# Side-chain swaps in a minibinder against LptC

A phenylalanine on a strand of LptC, the periplasmic protein of the LPS export ABC transporter, offered a binder two things at once: a backbone to hydrogen-bond with and an aromatic ring to pack against.

Target sequence: MDTKVLYVTAIAIAAISGGYYYYSGKGNKLEVDSARSMTYSAEKINLTQTDDNGHLAVRAQVDRLEQDMQKQTSKLTNLNASMYKDGAVDATFYAKVANGYDDNERIVLSGDVLAVKLMQQGKMQFQTTELTGYPKTREIETNKQVIVQSPQAEFVSQGLKANLNNGQYEFFNIRGKYEPKS

Starting minibinder, 63 residues: SNNRLIMYFDKDGNFIVDVEAEDGEMIEFKYRGKPVVAAGAKDDDGEVVTSYRYATAEDIAAQ

Predicted starting complex, target first:
């Protein structure tokens, strides 16, 4: 799995924050007082991002954003993201909660974390309850159970560590969970 | 258990799955749509190596 799941979450938080920062004077949503408050919130956010060529790259829906610019923290509730390639959905992910710390240098996805990558031979699906990512180093990790379903392998692990720069995923203490068919 | 599964794409884009089982350990998982068992055993040099076989009905029933 590549870095897109972490980058979509970080990009969504940054884009929502940046959009509201630049457009806060439009009177569209919650009040932002830059002289007295470094916090804001918004609800029912729909985000669309294009790539450098103007083609659709990301769509995200978030039920609620809470951001504290003084603490450099953010929280997204019910994040649903779709990543596009060549006009079609290439990957999706969901997290019940996504928390950004240190201006999104560390992102914690929690609750029901689901990532799906659509591949030529089928889909690759990862499920866990918590996943931490570091956008700068492109590393992800969890010590929670991970359920993996893919065309090449299906298993359950207790833990995951990955370096998204080289595409290497390491799963610890694995065991099988496979259906009694085929 | 200290077993691991390492997953990566090689330089040609092939999807590689490599399992490291402990001595005497059998790990059941689904590989390319088929249930398999990865088994760790010591070779003649005392090094633990992992081998693979298709899972039997007994293996699957023990899940």
């Amino acid at each position: 799995m590549d870095t897109k799941v972490l980058y979509v979450t970080a990009i969504a938080i940054a884009a929502i924050s940046g959009g509201y920062y630049y457009y806060s004077g439009k009177g569209n949503k919650l009040e932002v007082d830059s002289a007295r408050s470094m916090t804001y919130s918004a609800e029912k956010i729909n985000l669309t991002q294009t790539d450098d060529n103007g083609h659709l790259a990301v769509r995200a829906q978030v039920d609620r954003l809470e951001q504290d610019m003084q603490k450099q923290t953010s929280k997204l509730t019910n994040l649903n993201a779709s990543m596009y390639k060549d006009g079609a959905v290439d990957a999706t992910f969901y997290a019940k909660v996504a928390n950004g710390y240190d201006d999104n240098e560390r992102i914690v996805l929690s609750g029901d974390v689901l990532a799906v990558k659509l591949m030529q031979q089928g889909k690759m699906q990862f499920q866990t309850t918590e996943l931490t990512g570091y956008p700068k180093t492109r590393e992800i990790e969890t010590n929670k159970q991970v359920i993996v379903q893919s065309p090449q392998a299906e298993f359950v692990s207790q833990g995951l560590k990955a370096n998204l720069n080289n595409g290497q995923y390491e799963f610890f203490n694995i065991r099988g969970k496979y259906e009694p068919k085929s | 258990s200290n077993n691991r599964l390492i997953m990566y794409f090689d330089k040609d884009g092939n999807f590689i799955v490599d399992v490291e089982a402990e001595d005497g350990e059998m790990i059941e998982f689904k590989y390319r749509g088929k249930p398999v068992v990865a088994a760790g055993a010591k070779d003649d040099d005392g090094e633990v190596v992992t081998s693979y076989r298709y899972a039997t009905a007994e293996d699957i029933a023990a899940q």

That phenylalanine was F171. The binder's first strand paired with it and with target Y169, while the third strand and the following loop paired with target G176, E154 and Q152. All structures were model-generated, and the effects on binding were predicted from them rather than measured. Each trial altered the parent sequence, meaning the best design up to that point.

## Trial 1: E28I

The swap E28I, in the binder's third strand, improved the modelled interface and was carried forward. Both residues made the same backbone hydrogen bond with target G176. Elsewhere, binder K30 gained a salt bridge to target E154 and binder F9 met target G167, while binder V19 left target I174. Isoleucine's preference for strands may have steadied this segment.

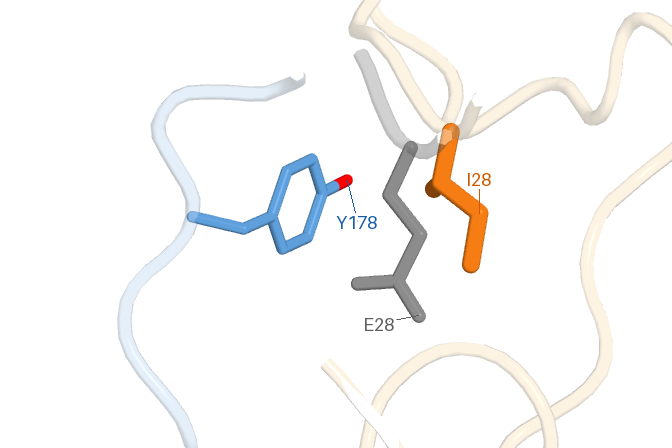
E28I near target Y178, with the old side chain gray, the new one orange and the target residue blue. These views use one predicted model apiece and draw its polar contacts as dashes; only those that persist from model to model count as bonds in the text.

## Trial 2: K30R

With K30R, further along that strand, the modelled interface deteriorated. Arginine kept the backbone bond and packing with target E154, but lost lysine's salt bridge to it and the contact with target Y178. New contacts elsewhere did not compensate. Since the charge was unchanged, shape probably mattered, and lysine stayed.

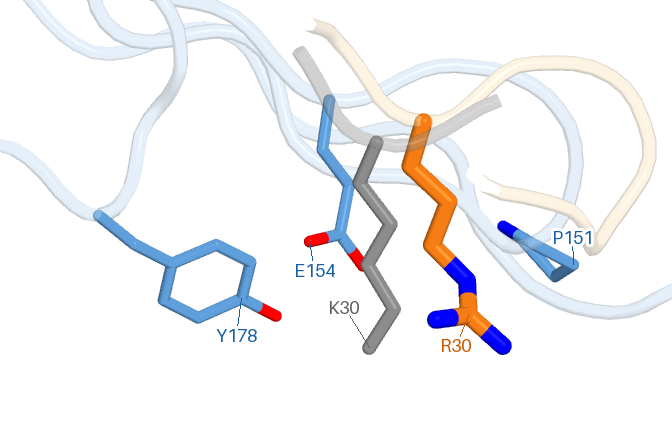
K30R with target P151, E154 and Y178.

## Trial 3: F15M

F15M, in the second strand, improved the modelled interface and entered the parent sequence. Methionine lay against target M124 and Q152, just as phenylalanine had. Around it, binder I6 and V19 gained contacts while Y8 and F9 lost some. A flexible side chain may have let the neighbouring strands settle differently.

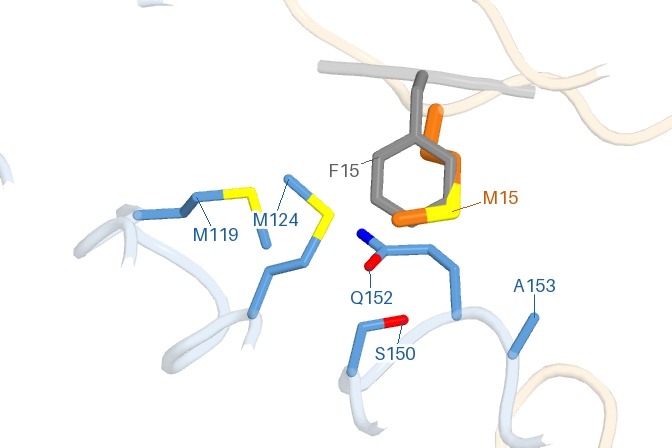
F15M among target M119, M124, S150, Q152 and A153.

## Trial 4: M7L

The modelled interface deteriorated after the first-strand swap M7L, so methionine remained. Leucine preserved the backbone bond with target Y169 and the packing against M124, Y169 and F171, but no longer reached F126. Its shorter, branched side chain perhaps fitted this hydrophobic patch less well.

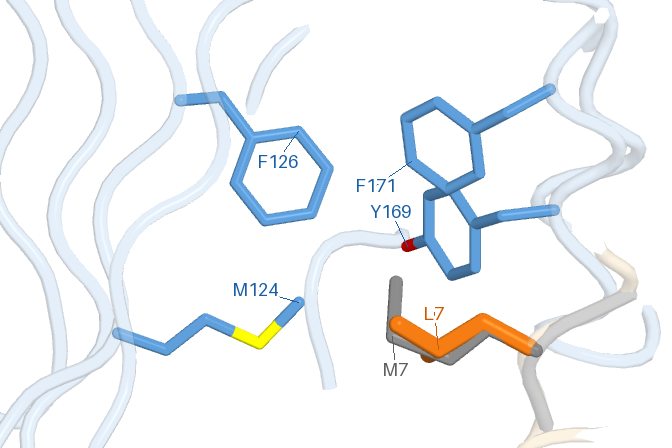
M7L with target M124, F126, Y169 and F171.

## Trial 5: R4A

R4A, also in the first strand, caused the modelled interface to deteriorate and was dropped. Arginine had rested against target E170 and F172 and formed a salt bridge with E170. Alanine, small and uncharged, only grazed them, which probably explained the result. Binder M15 also lost touch with target M124.

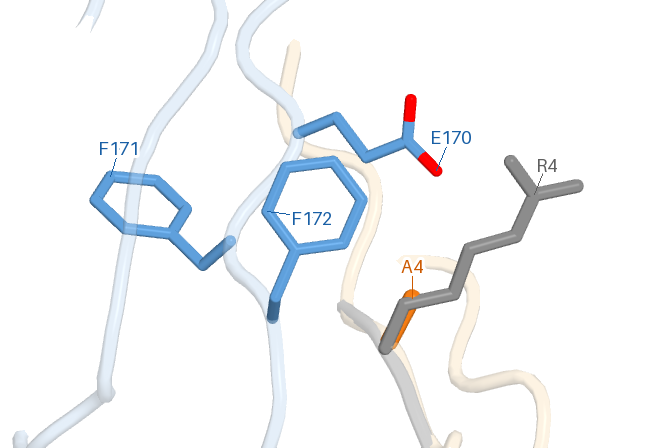
R4A beside target E170, F171 and F172.

## Trial 6: F9R and I28V

Together, F9R and I28V improved the modelled interface, and both joined the parent sequence. In the first strand, phenylalanine had contacted target M1 and M124, whereas arginine only brushed G167. Valine kept the backbone bond with target G176 but gave up isoleucine's contact with Y178. These losses did not explain the improvement, and neither swap could be credited alone.

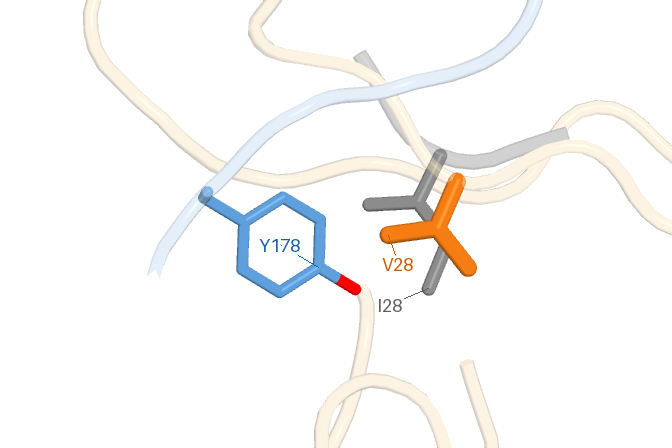
I28V near target Y178.

## Trial 7: M7W

M7W left the modelled interface essentially unchanged and was not adopted. In this parent sequence, methionine packed against target Y169 and F171. Tryptophan retained the backbone bond with Y169 and spread across target M124, V148, Q152, A153, F155 and F171. There was apparently room for a large ring, but wider contact brought no predicted advantage.

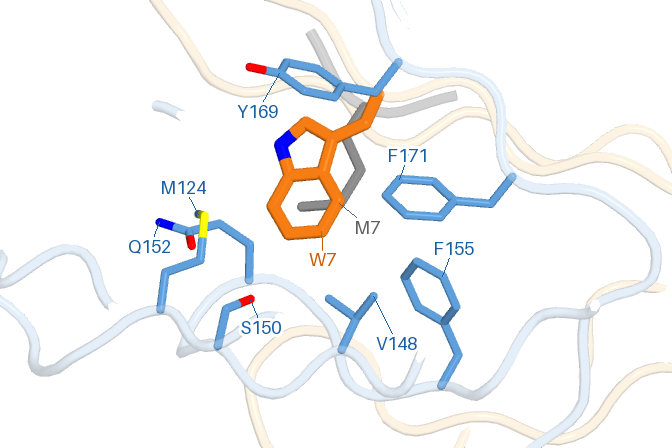
M7W among target M124, V148, S150, Q152, F155, Y169 and F171.

## Trial 8: R4P and L5E

When R4P and L5E were combined, the modelled interface deteriorated sharply, and both were discarded. The variant could not be placed reliably on the target. In the parent sequence, binder R4 had supplied the salt bridge, and L5 had nestled against target F155, F171 and I174. Proline may have disrupted the strand, and glutamate may have brought a charge into hydrophobic surroundings, but their effects could not be separated.

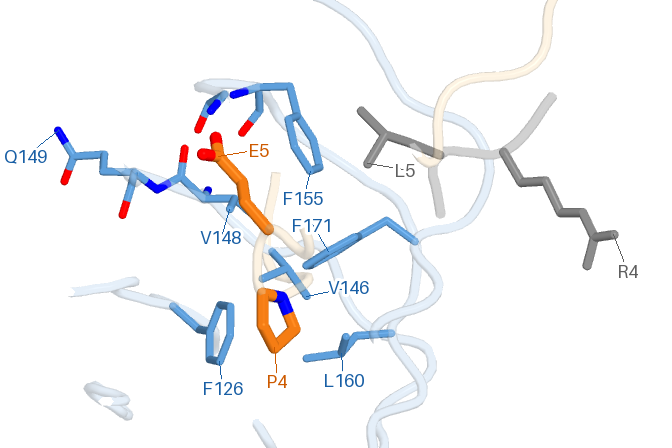
L5E and R4P, laid onto the parent sequence's pose, with target residues including F126, F155 and F171.

## Trial 9: Q63W

At the binder's C-terminus, Q63W made the modelled interface deteriorate and was set aside. Glutamine had only skimmed target G176, Y178 and K181, while tryptophan leaned on K177. That new contact offered no clear reason for the decline.

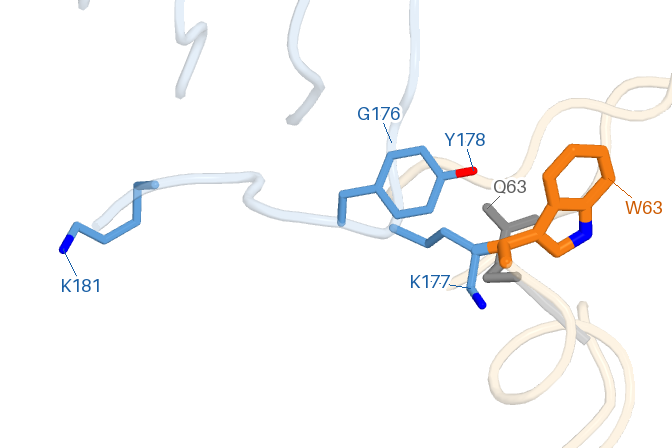
Q63W with target G176, K177, Y178 and K181.

## Trial 10: R4M

A large deterioration of the modelled interface followed R4M, so arginine stayed. No dependable binding pose emerged for comparison. Methionine had much of arginine's length but no charge to pair with target E170. Taken with R4A, this suggested a need for the positive charge, though it left open why methionine fared so badly.

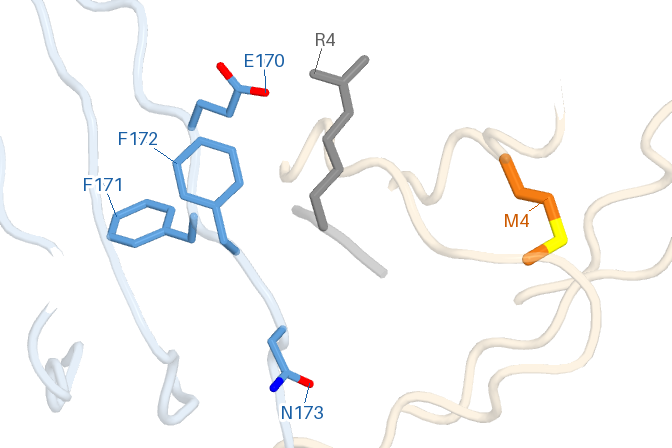
R4M, laid onto the parent sequence's pose, with target E170, F171, F172 and N173.

## Trial 11: Y8E and V19A

The modelled interface deteriorated with Y8E and V19A, in the first and second strands, and neither was kept. Glutamate packed against target Q168, which tyrosine had scarcely reached, and alanine lost valine's faint contact with target I174. Binder N3 and N14 gained contacts, but L5 stopped packing against target F171. That loss may have contributed, through either swap or both.

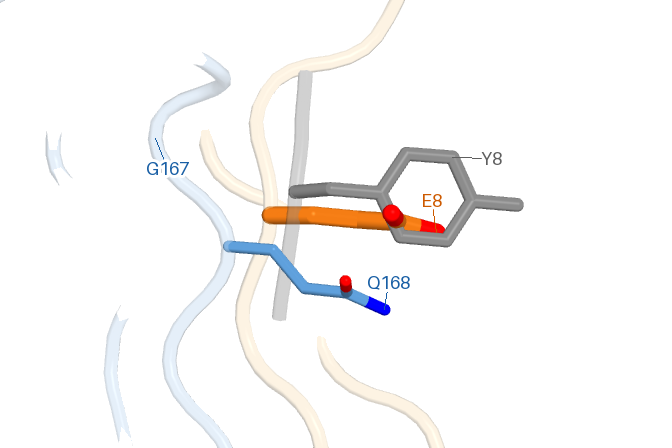
Y8E beside target G167 and Q168.

## Trial 12: R32N

Under R32N, in the loop after the third strand, the modelled interface held steady, and the parent sequence stood. Asparagine lost arginine's packing against target Q152 but kept the backbone hydrogen bond, suggesting that the main chain mattered more here.

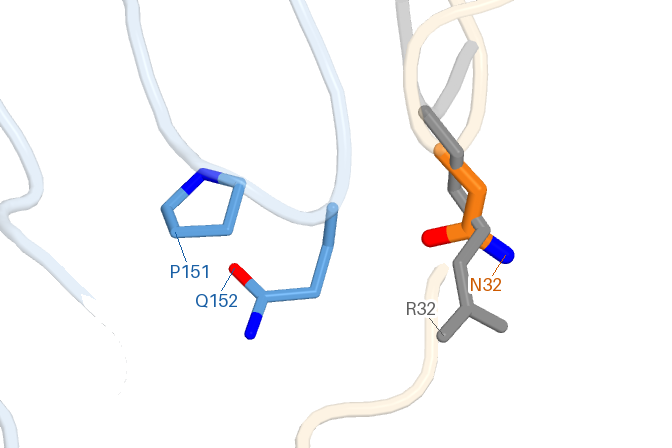
R32N with target P151 and Q152.

## Trial 13: N3Y and Y31L

Pairing N3Y with Y31L made the modelled interface deteriorate greatly, and both were dropped. In the N-terminal loop, tyrosine preserved asparagine's hydrogen bonds with target N173 and I174 and added packing against I174. In the third strand, position 31 remained marginal to the interface. Binder R32 stopped packing against target Q152, but a similar loss had been tolerated with R32N. The contacts explained neither the size of the decline nor which swap caused it.

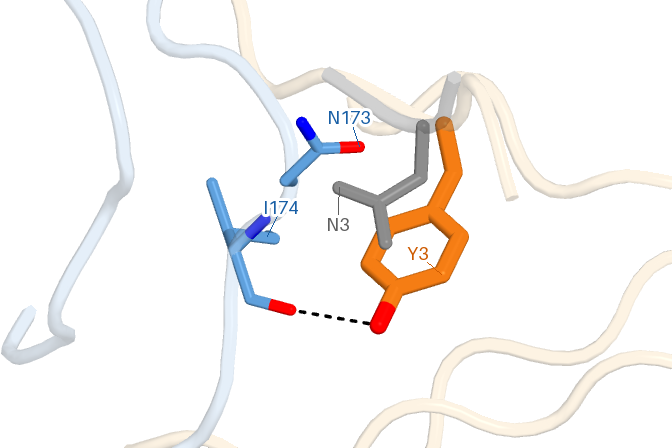
N3Y beside target N173 and I174.

## Trial 14: I60V

I60V, in the binder's helix, made no appreciable difference to the modelled interface and was not retained. Valine met target Y178, whereas isoleucine had made no consistent contact.

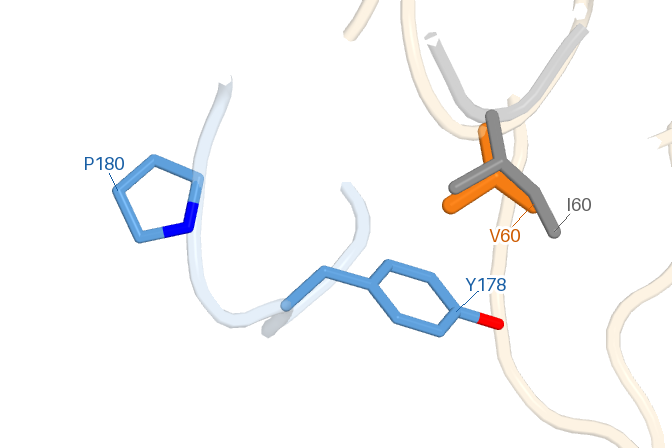
I60V near target Y178 and P180.

## Trial 15: L5A

The modelled interface stayed about level with L5A, and leucine remained in the parent sequence. Alanine lost the packing against target F171 but kept the backbone bond to it, along with contacts to F155 and I174. A small nonpolar residue seemed sufficient while the strands stayed paired.

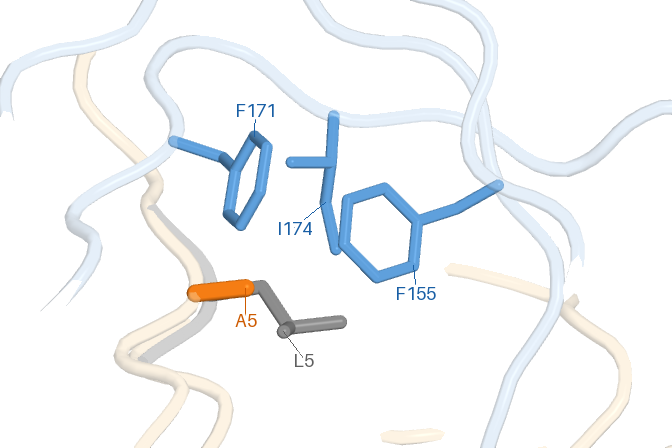
L5A with target F155, F171 and I174.

## Trial 16: I60L

With I60L, the modelled interface was much as before, so isoleucine stayed. Like valine, leucine added a contact with target Y178, which suggested that reaching this ring from the helix counted for little.

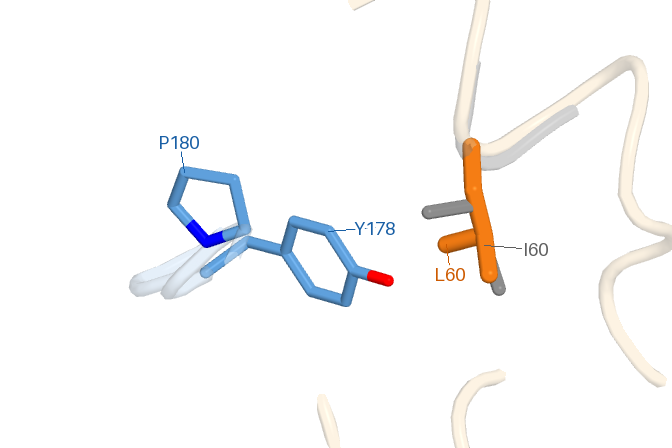
I60L near target Y178 and P180.

## The resulting design: F9R, F15M and E28V

The best design came from trial 6, and its modelled interface was confidently predicted and greatly improved over the start. It carried F9R, F15M and E28V, the last by way of isoleucine.

Final sequence: SNNRLIMYRDKDGNMIVDVEAEDGEMIVFKYRGKPVVAAGAKDDDGEVVTSYRYATAEDIAAQ

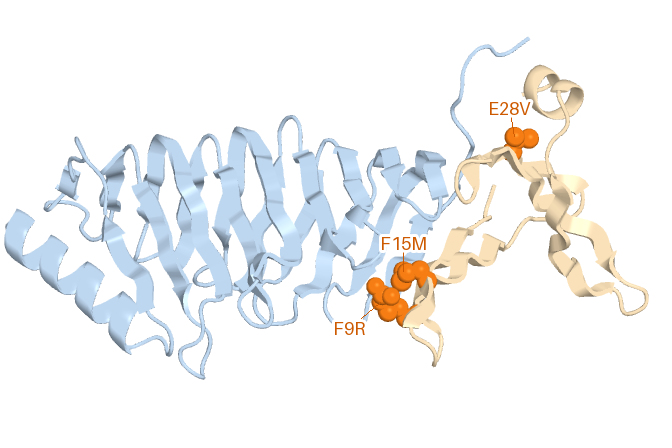
The whole final complex, with the target pale blue, the binder pale orange and the side chains that differ from the start as orange spheres.

## What LptC wanted from a binder

The predictions favored backbone pairing along two binder segments. Binder N3, L5 and M7 bonded to target N173, F171 and Y169, while binder V28, K30 and R32 bonded to target G176, E154 and Q152.

On that framework, the clearest preference was for arginine at binder position 4, opposite target E170 and F172. The predictions also favored lysine over arginine at 30, flexible methionine over phenylalanine at 15, and a β-branched nonpolar residue at 28. Facing the hydrophobic patch around target F171, position 5 accepted leucine or alanine, and position 7 accepted methionine or tryptophan. Positions 32 and 60 tolerated the swaps tried.

The changes to avoid, by these predictions, were an uncharged residue at 4, leucine at 7 and tryptophan at 63, along with the pairs R4P with L5E, Y8E with V19A, and N3Y with Y31L.